Let's begin with the starting design, an antibody Fv, and how it sat against its target, a DUF7673 domain-containing protein.

Target sequence: MITLKASANDIERALHELHELASSGTGSDARHAGNFLLALWDGELNPLNVSEFQYLDPNHMRQALQLFTFLMTTGTSLKKFMSADAIDQVADNLSRLNCQSYTGWDYGNGSSETIVRPAAQTLP

Starting design: VH: EVQLVQSGAEVKKPGASVKVSCKASGYIFTTGRIHWVRQAPGQGLEWIGGIEPKNGKTKYRQKFQGRVTMTADTSTSTVYMELSSLRSEDTAVYYCARFGTIRDEDGKLVASYVWGQGTLVTVSS VL: DVQVTQSPSSLSASVGDRVTITCRSSQSSLFSFLHKSLSWYLHKPGKAPQLLIYEASKRASGVPDRFSGSGSGTDFTLTISSLQPEDFATYYCMQGLGEEYTFGQGTKVEIK

The predicted pose of the binder on its target:
Amino acid sequence: MITLKASANDIERALHELHELASSGTGSDARHAGNFLLALWDGELNPLNVSEFQYLDPNHMRQALQLFTFLMTTGTSLKKFMSADAIDQVADNLSRLNCQSYTGWDYGNGSSETIVRPAAQTLP
Amino acid sequence: EVQLVQSGAEVKKPGASVKVSCKASGYIFTTGRIHWVRQAPGQGLEWIGGIEPKNGKTKYRQKFQGRVTMTADTSTSTVYMELSSLRSEDTAVYYCARFGTIRDEDGKLVASYVWGQGTLVTVSS
Amino acid sequence: DVQVTQSPSSLSASVGDRVTITCRSSQSSLFSFLHKSLSWYLHKPGKAPQLLIYEASKRASGVPDRFSGSGSGTDFTLTISSLQPEDFATYYCMQGLGEEYTFGQGTKVEIK
Repeated sequence: MITLKASANDIERALHELHELASSGTGSDARHAGNFLLALWDGELNPLNVSEFQYLDPNHMRQALQLFTFLMTTGTSLKKFMSADAIDQVADNLSRLNCQSYTGWDYGNGSSETIVRPAAQTLP
Repeated sequence: EVQLVQSGAEVKKPGASVKVSCKASGYIFTTGRIHWVRQAPGQGLEWIGGIEPKNGKTKYRQKFQGRVTMTADTSTSTVYMELSSLRSEDTAVYYCARFGTIRDEDGKLVASYVWGQGTLVTVSS
Repeated sequence: DVQVTQSPSSLSASVGDRVTITCRSSQSSLFSFLHKSLSWYLHKPGKAPQLLIYEASKRASGVPDRFSGSGSGTDFTLTISSLQPEDFATYYCMQGLGEEYTFGQGTKVEIK
């Protein structure tokens, strides 16, 4: 049995901070957090790619695992704790991030949100 | 600017159906939900249901389940609400609305709660 | 279904009065996140509802600072610190949870 020790306050903080990251962040961690929350909301429509999710930064990953463990072990849905308008903010931000993808490599620039990819890339 | 523009007033007889349109502009139509809310004379605001235009998923208030159908046409950025088996108590002003926040040009969350102008539906014999 | 009980149903007040309206959600929550979905509207006949407060306490753009919201959990309050002539209207709270949304019954604020 895997147990992540978390109080009710810890779970509330995890949900809040993950939501803030997913709804207002601009980097890969925001995209990972967004995909995580969308999967918890409706996994049929938004399946989580665990291979990509594993790159979420360690602090938010701990919070994600705490939230996930709480929901799975209590058998409750994320919909019991947030509204559709809150998850729509996450979906909106994720859509903006995906529409502003790079047009190739940006070697150490760090201003990726200002570069727009002409089309989606598929790595060979 | 976000705008929701509704179709015009309708007069219907009991037992008929009504279909109200709501055309959205000023944002990416497939982001967020469109909700329908009504107000009967002398009554409060009543949420009917909502639709996600991206995937067509709907949620309706239980009291309307089986009588209401919401659809979205992404090619025209338009949502429709159809209410069937009309009764006199369905006489109301019907609104479409967005409930939520969007990012402004600086990336900050701002409230974007937008309502259509309302559509009066009158059900009388 | 989440039920939202708003009180009072009506009140009479004079210009300059402090007005307080309360809204209580039937949904019990272990978290304060419910405030993220609580909003307050002003509604006048013949016009669409006007947003005053979103996320329980945040004023919408262009809303005067005499309007304030507070509360968390299941209990929420709209306060008008000094009532103005244009504030005589009906006020509604709205609560979203999951995919469902519910309005309070409304509070009519009338001239004394």

Nothing here was measured; every structure and every effect is a prediction. Binder residues carry VH or VL and are numbered sequentially along each chain, while unlabelled residues belong to the target.

The Fv lay across a mostly helical surface. VL Phe31 and VL Phe33 rested against a hydrophobic patch around Phe81, and VL Gly98 made backbone hydrogen bonds with Lys79, Met82 and Ala84. Salt bridges joined VL Glu99 to Lys79, VH Arg33 to Asp88, and VH Lys57 to Asp42. Each step was built on, and compared with, the best design so far, which I'll call the template.

## Step 1: VH N55F + VL L34G

With VH N55F + VL L34G, the predicted affinity for the target rose. VH Asn55 had only grazed Leu45, whereas the phenylalanine packed against Leu45 and Pro124. VL position 34 made no lasting contact before or after, though nearby VL Leu30 settled onto Phe81. This step alone could not tell us which swap helped, and both entered the template.

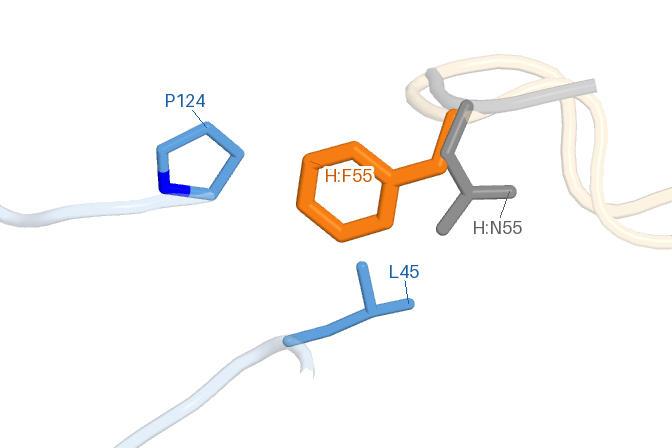
VH N55F beside Leu45 and Pro124, with the old side chain gray, the new one orange and target residues blue. Here and below, any dashes link polar atoms that lie close in one sampled model; some don't hold up in repeat predictions, and the text doesn't count them.

## Step 2: VH G100R

The VH G100R variant showed improved predicted binding. The glycine, in CDR-H3, had scarcely reached Asp85. In a shifted pose, arginine formed salt bridges with Asp85 and Asp92 and lay against Asp88. These aspartates line one face of a helix, so a long, positive side chain plausibly suited them. The swap was carried forward.

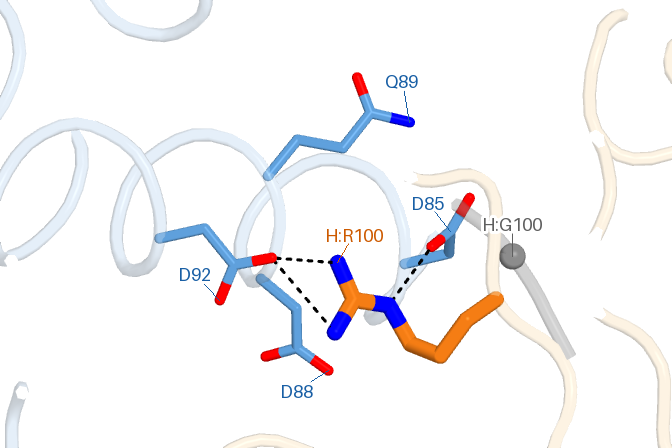
VH G100R with Asp85, Asp88, Gln89 and Asp92.

## Step 3: VH T31S + VH L109V

Owing to VH T31S + VH L109V, the modelled complex weakened sharply. Neither position had more than a glancing contact before or after, so local contacts explained little. The pose moved, however, and VH Arg100 lost its bridge to Asp85, as did VH Lys57 to Asp42. The template stood.

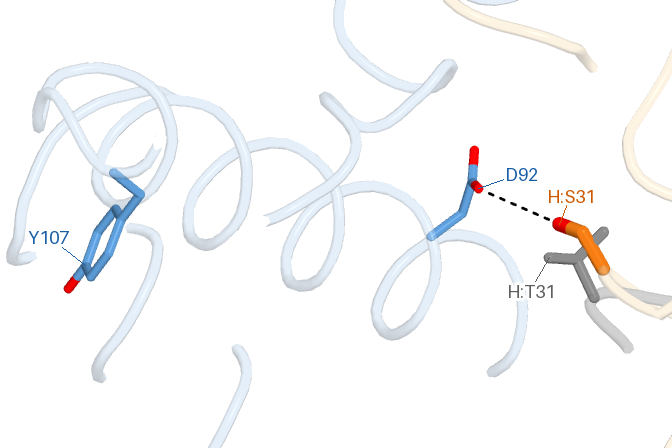
VH T31S with the target's Asp92 and Tyr107.

## Step 4: VL Y101R

Once VL Y101R was made, the binder was predicted to grip more loosely than the template. The tyrosine had brushed Asp85, and the arginine merely brushed Ala84 and Asp85, forming no salt bridge. Such faint contacts left the loss unexplained, but a positive charge near the acidic helix was evidently not enough.

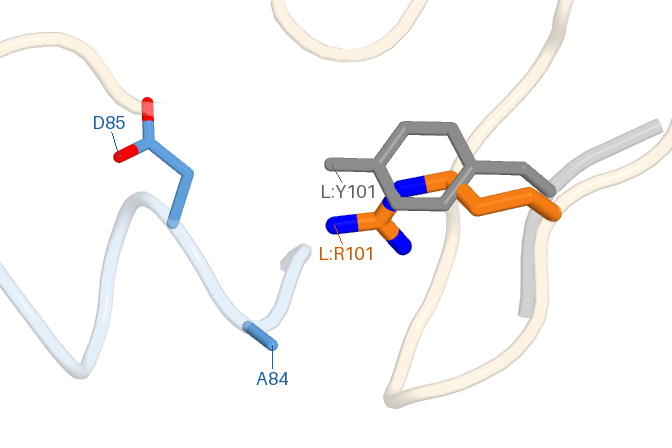
VL Y101R next to Ala84 and Asp85.

## Step 5: VH F99R + VL F33V

With VH F99R + VL F33V, computed affinity fell steeply. The new arginine pressed against Asp85 and Gln89, where VH Phe99 had made little contact. VL position 33 traded Leu15, His19 and Met82 for Glu12. As the pose shifted, VH Arg100 lost both salt bridges, a likely cost that I cannot assign to either swap alone.

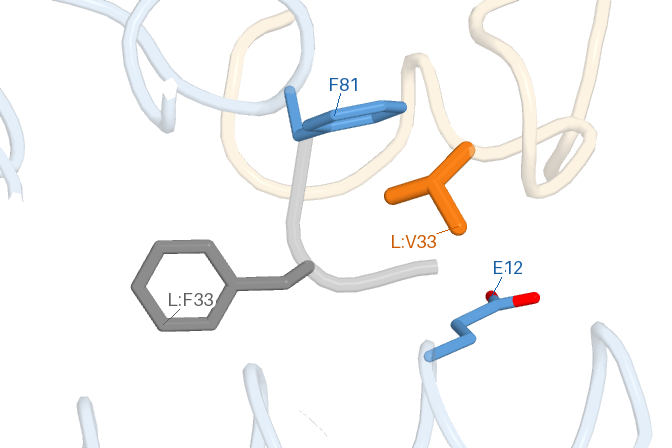
VL F33V near Glu12 and Phe81, with the old binder laid onto the new pose.

## Step 6: VH K54H + VL F33Q

The VH K54H + VL F33Q variant showed essentially unchanged predicted binding, so the template stayed. VH position 54 held no steady contact either way. VL Gln33 gave up the ring's packing and only skimmed Glu12, while VH Arg103 gained a hydrogen bond to Ser24 in a shifted pose. Apparently the ring was dispensable, or its loss was offset.

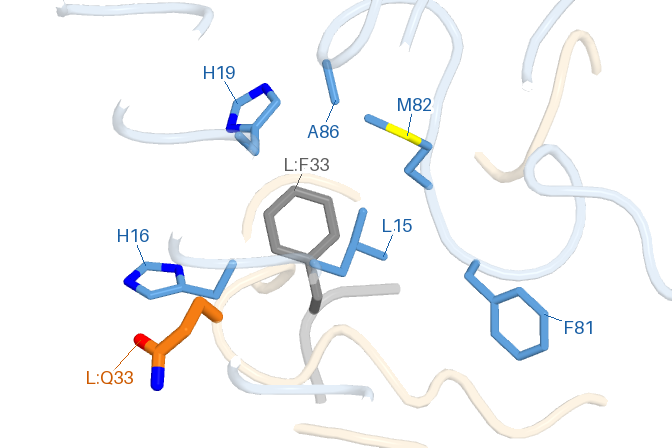
VL F33Q among Leu15, His16, His19, Phe81 and Met82.

## Step 7: VH F55N

Owing to VH F55N, the modelled complex strengthened, and this became the template. The restored asparagine barely met Leu45, which the ring had packed against, and the shifted pose put VH Glu52 near the like-charged Asp88. Neither change explained the gain. It did suggest that VL L34G had been the useful half of step 1, although VH Arg100 had since altered the setting.

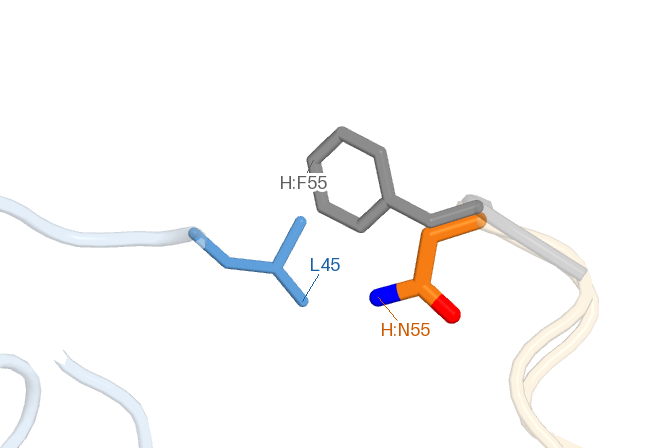
VH F55N beside Leu45.

## Step 8: VL L97H + VL E99Q

Once VL L97H + VL E99Q was in place, the expected grip was looser than the template's. VL Leu97 had nestled against Lys80 and Phe81, while histidine only grazed Lys79. VL Gln99 still lay against Lys79 but, being neutral, lost the salt bridge. Either loss could have mattered.

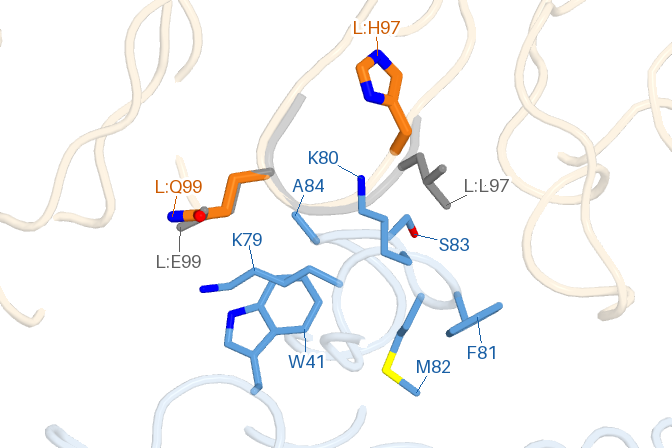
VL L97H + VL E99Q with Trp41 and the stretch from Lys79 to Ala84.

## Step 9: VH I28E

With VH I28E, predicted affinity stayed about where it was. The isoleucine, in CDR-H1, had rested on Leu123 and Pro124 at the end of the target chain, and glutamate found no steady partner. That hydrophobic contact seemed to be worth little. The swap was not kept.

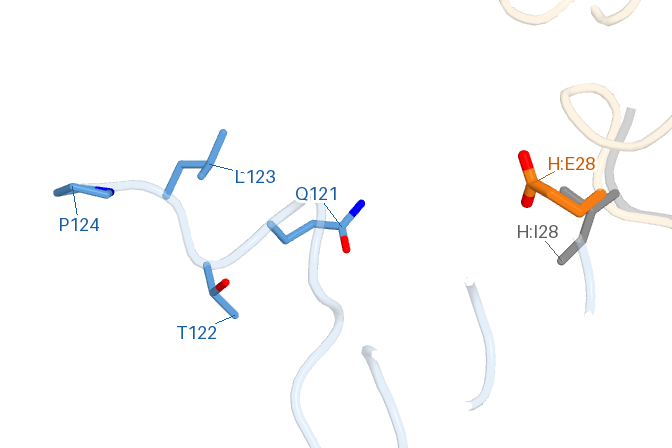
VH I28E alongside Gln121, Thr122, Leu123 and Pro124.

## Step 10: VH I28N

The VH I28N variant showed much the same computed binding as the template. Asparagine also surrendered the packing on Leu123 and Pro124, lightly touching Gln121 and Thr122 instead. So both a charged and a neutral polar residue were tolerated, perhaps because a chain end is often too mobile to be a firm anchor.

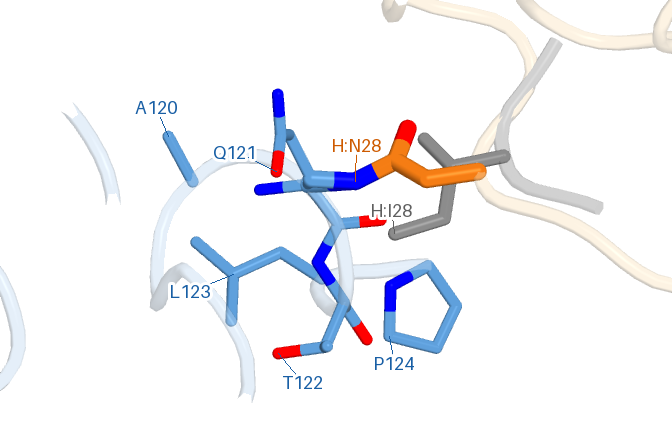
VH I28N with the target segment from Ala120 to Pro124.

## Step 11: VL L97E

After VL L97E, the modelled complex held together about as before, and the template stood. Glutamate kept the packing against Lys80 but lost Phe81. That pointed to the missing Lys79 salt bridge as the trouble in step 8, although histidine may have carried its own cost.

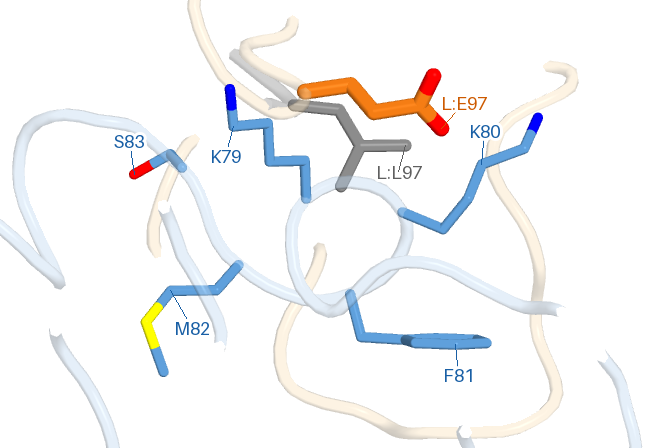
VL L97E facing the stretch from Lys79 to Ser83.

## Step 12: VH T101Y + VL L97Y

Once VH T101Y + VL L97Y was introduced, the binder was predicted to hold on far more loosely. VH Thr101 had hydrogen-bonded to Asp85 and Gln89 through its backbone, and to Asp85 through its hydroxyl. Tyrosine there simply leaned on Gln89, and VH Arg100 lost its bridge to Asp85. VL Tyr97 kept Lys80 and lost Phe81, as the tolerated glutamate had, so suspicion fell on the VH swap.

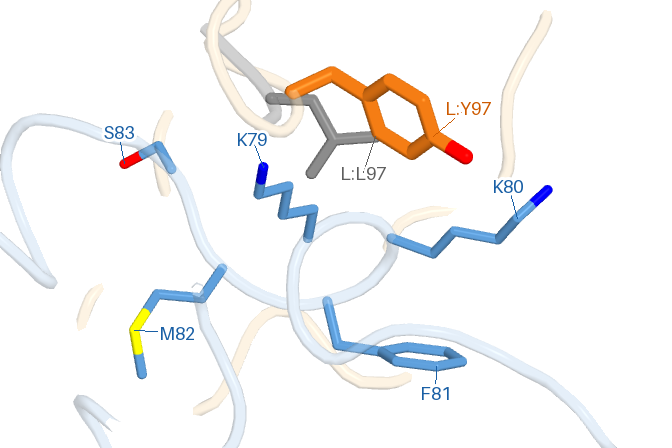
VL L97Y with Lys79, Lys80, Phe81, Met82 and Ser83.

## Step 13: VH T101A

With VH T101A, computed affinity dropped a long way. Alanine, which has no hydroxyl, kept no stable contact with the target, and even the backbone hydrogen bonds went. The pose shifted and VH Arg100 again lost its bridge to Asp85. The threonine probably both bound that aspartate and helped position its neighbor.

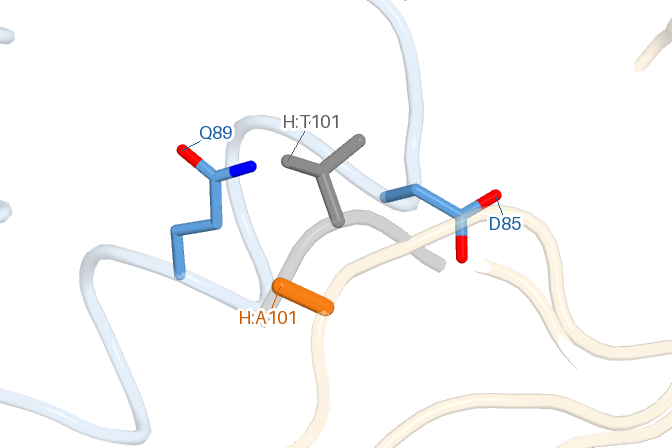
VH T101A opposite Asp85 and Gln89.

## Step 14: VH R100K + VH T101N

The VH R100K + VH T101N variant showed greatly reduced predicted binding. Notice how mild these swaps looked. Asparagine kept the hydrogen bonds to Asp85 but not Gln89, and lysine bridged to Asp92 but not Asp85. Arginine's broad guanidinium group may span the aspartates better than a single amine can, though lysine was never tried alone.

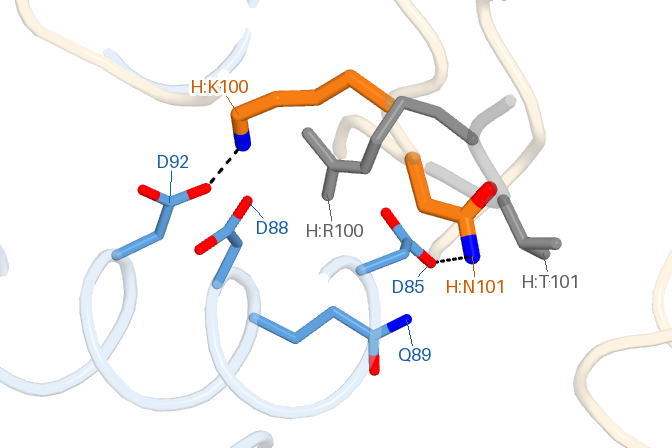
VH R100K + VH T101N with Asp85, Asp88, Gln89 and Asp92.

## Step 15: VH T101Y

Owing to VH T101Y, the modelled complex weakened severely. Packing on Gln89 replaced the threonine's hydrogen bonds, the pose moved, and VH Arg100 lost its hold on Asp85 and Asp88. This swap was therefore enough by itself to produce a loss like that of step 12. Tyrosine has a hydroxyl, but presumably carried it too far out.

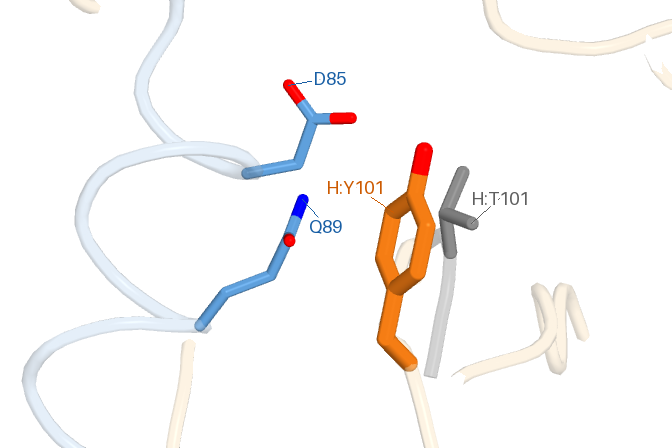
VH T101Y next to Asp85 and Gln89.

## Step 16: VL F33Y

Once VL F33Y was made, the predicted grip was about as tight as the template's. Phenylalanine had packed against Leu15, His16 and His19, with a backbone hydrogen bond to Glu12. Tyrosine kept both histidines and hydrogen-bonded to His19, but let go of Leu15 and Glu12. It looked like an even trade and was not adopted.

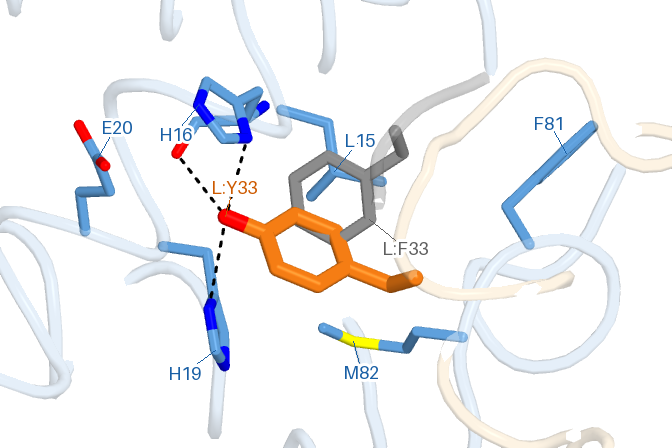
VL F33Y near Leu15, His16, His19 and Glu20, with the old binder laid onto the new pose.

## Step 17: VH T101I

With VH T101I, predicted affinity fell, though less steeply than with alanine or tyrosine. Isoleucine rested on Gln89 without the threonine's hydrogen bonds, and in the shifted pose VH Arg100 once more lost its bridge to Asp85. Being branched like threonine may have softened the loss.

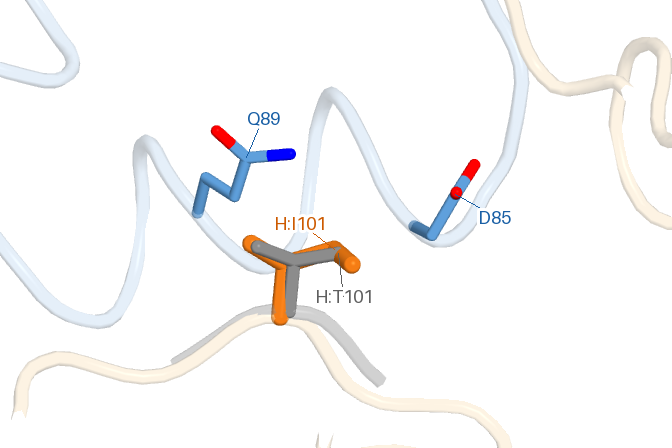
VH T101I beside Asp85 and Gln89, with the old binder laid onto the new pose.

## The overall best

The best of the series was the template from step 7, predicted to bind far better than the start, with a confidently modelled interface. It differed from the start only by VH G100R + VL L34G.

Final design: VH: EVQLVQSGAEVKKPGASVKVSCKASGYIFTTGRIHWVRQAPGQGLEWIGGIEPKNGKTKYRQKFQGRVTMTADTSTSTVYMELSSLRSEDTAVYYCARFRTIRDEDGKLVASYVWGQGTLVTVSS VL: DVQVTQSPSSLSASVGDRVTITCRSSQSSLFSFGHKSLSWYLHKPGKAPQLLIYEASKRASGVPDRFSGSGSGTDFTLTISSLQPEDFATYYCMQGLGEEYTFGQGTKVEIK

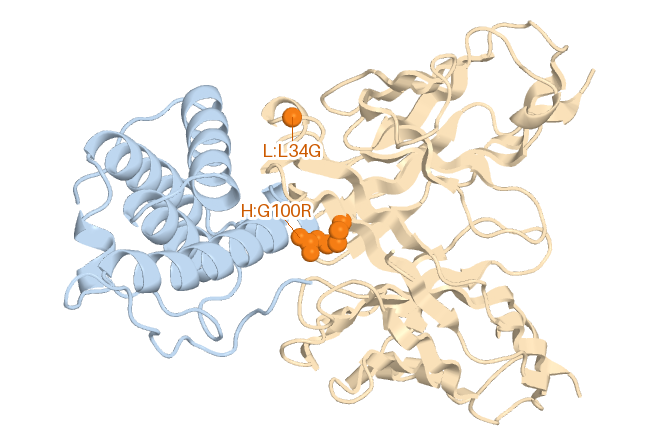
The whole final complex, with the target pale blue, the binder pale orange and side chains that differ from the start as orange spheres.

So what did this target want? Above all, the predictions favored a precise fit between CDR-H3 and the acidic helix: arginine at VH 100 to bridge Asp85 and Asp92, and a small, hydroxyl-bearing threonine at VH 101 to hydrogen-bond with Asp85 and Gln89. They also appeared to favor an acidic residue at VL 99, facing Lys79. The backbone bonds of VL Gly98 and the salt bridges of VH Arg33 and VH Lys57 supported the modelled interface, though those positions were never varied.

There was latitude at VH 28 and some at VL 33 and VL 97. Asparagine was preferred to phenylalanine at VH 55 once VH Arg100 was present, and glycine at VL 34 probably helped indirectly. The predictions argued against replacing VH Thr101, and against adding arginine merely because aspartates lay nearby. Every large predicted loss came with a broken salt bridge between VH position 100 and Asp85, which made that the contact to protect.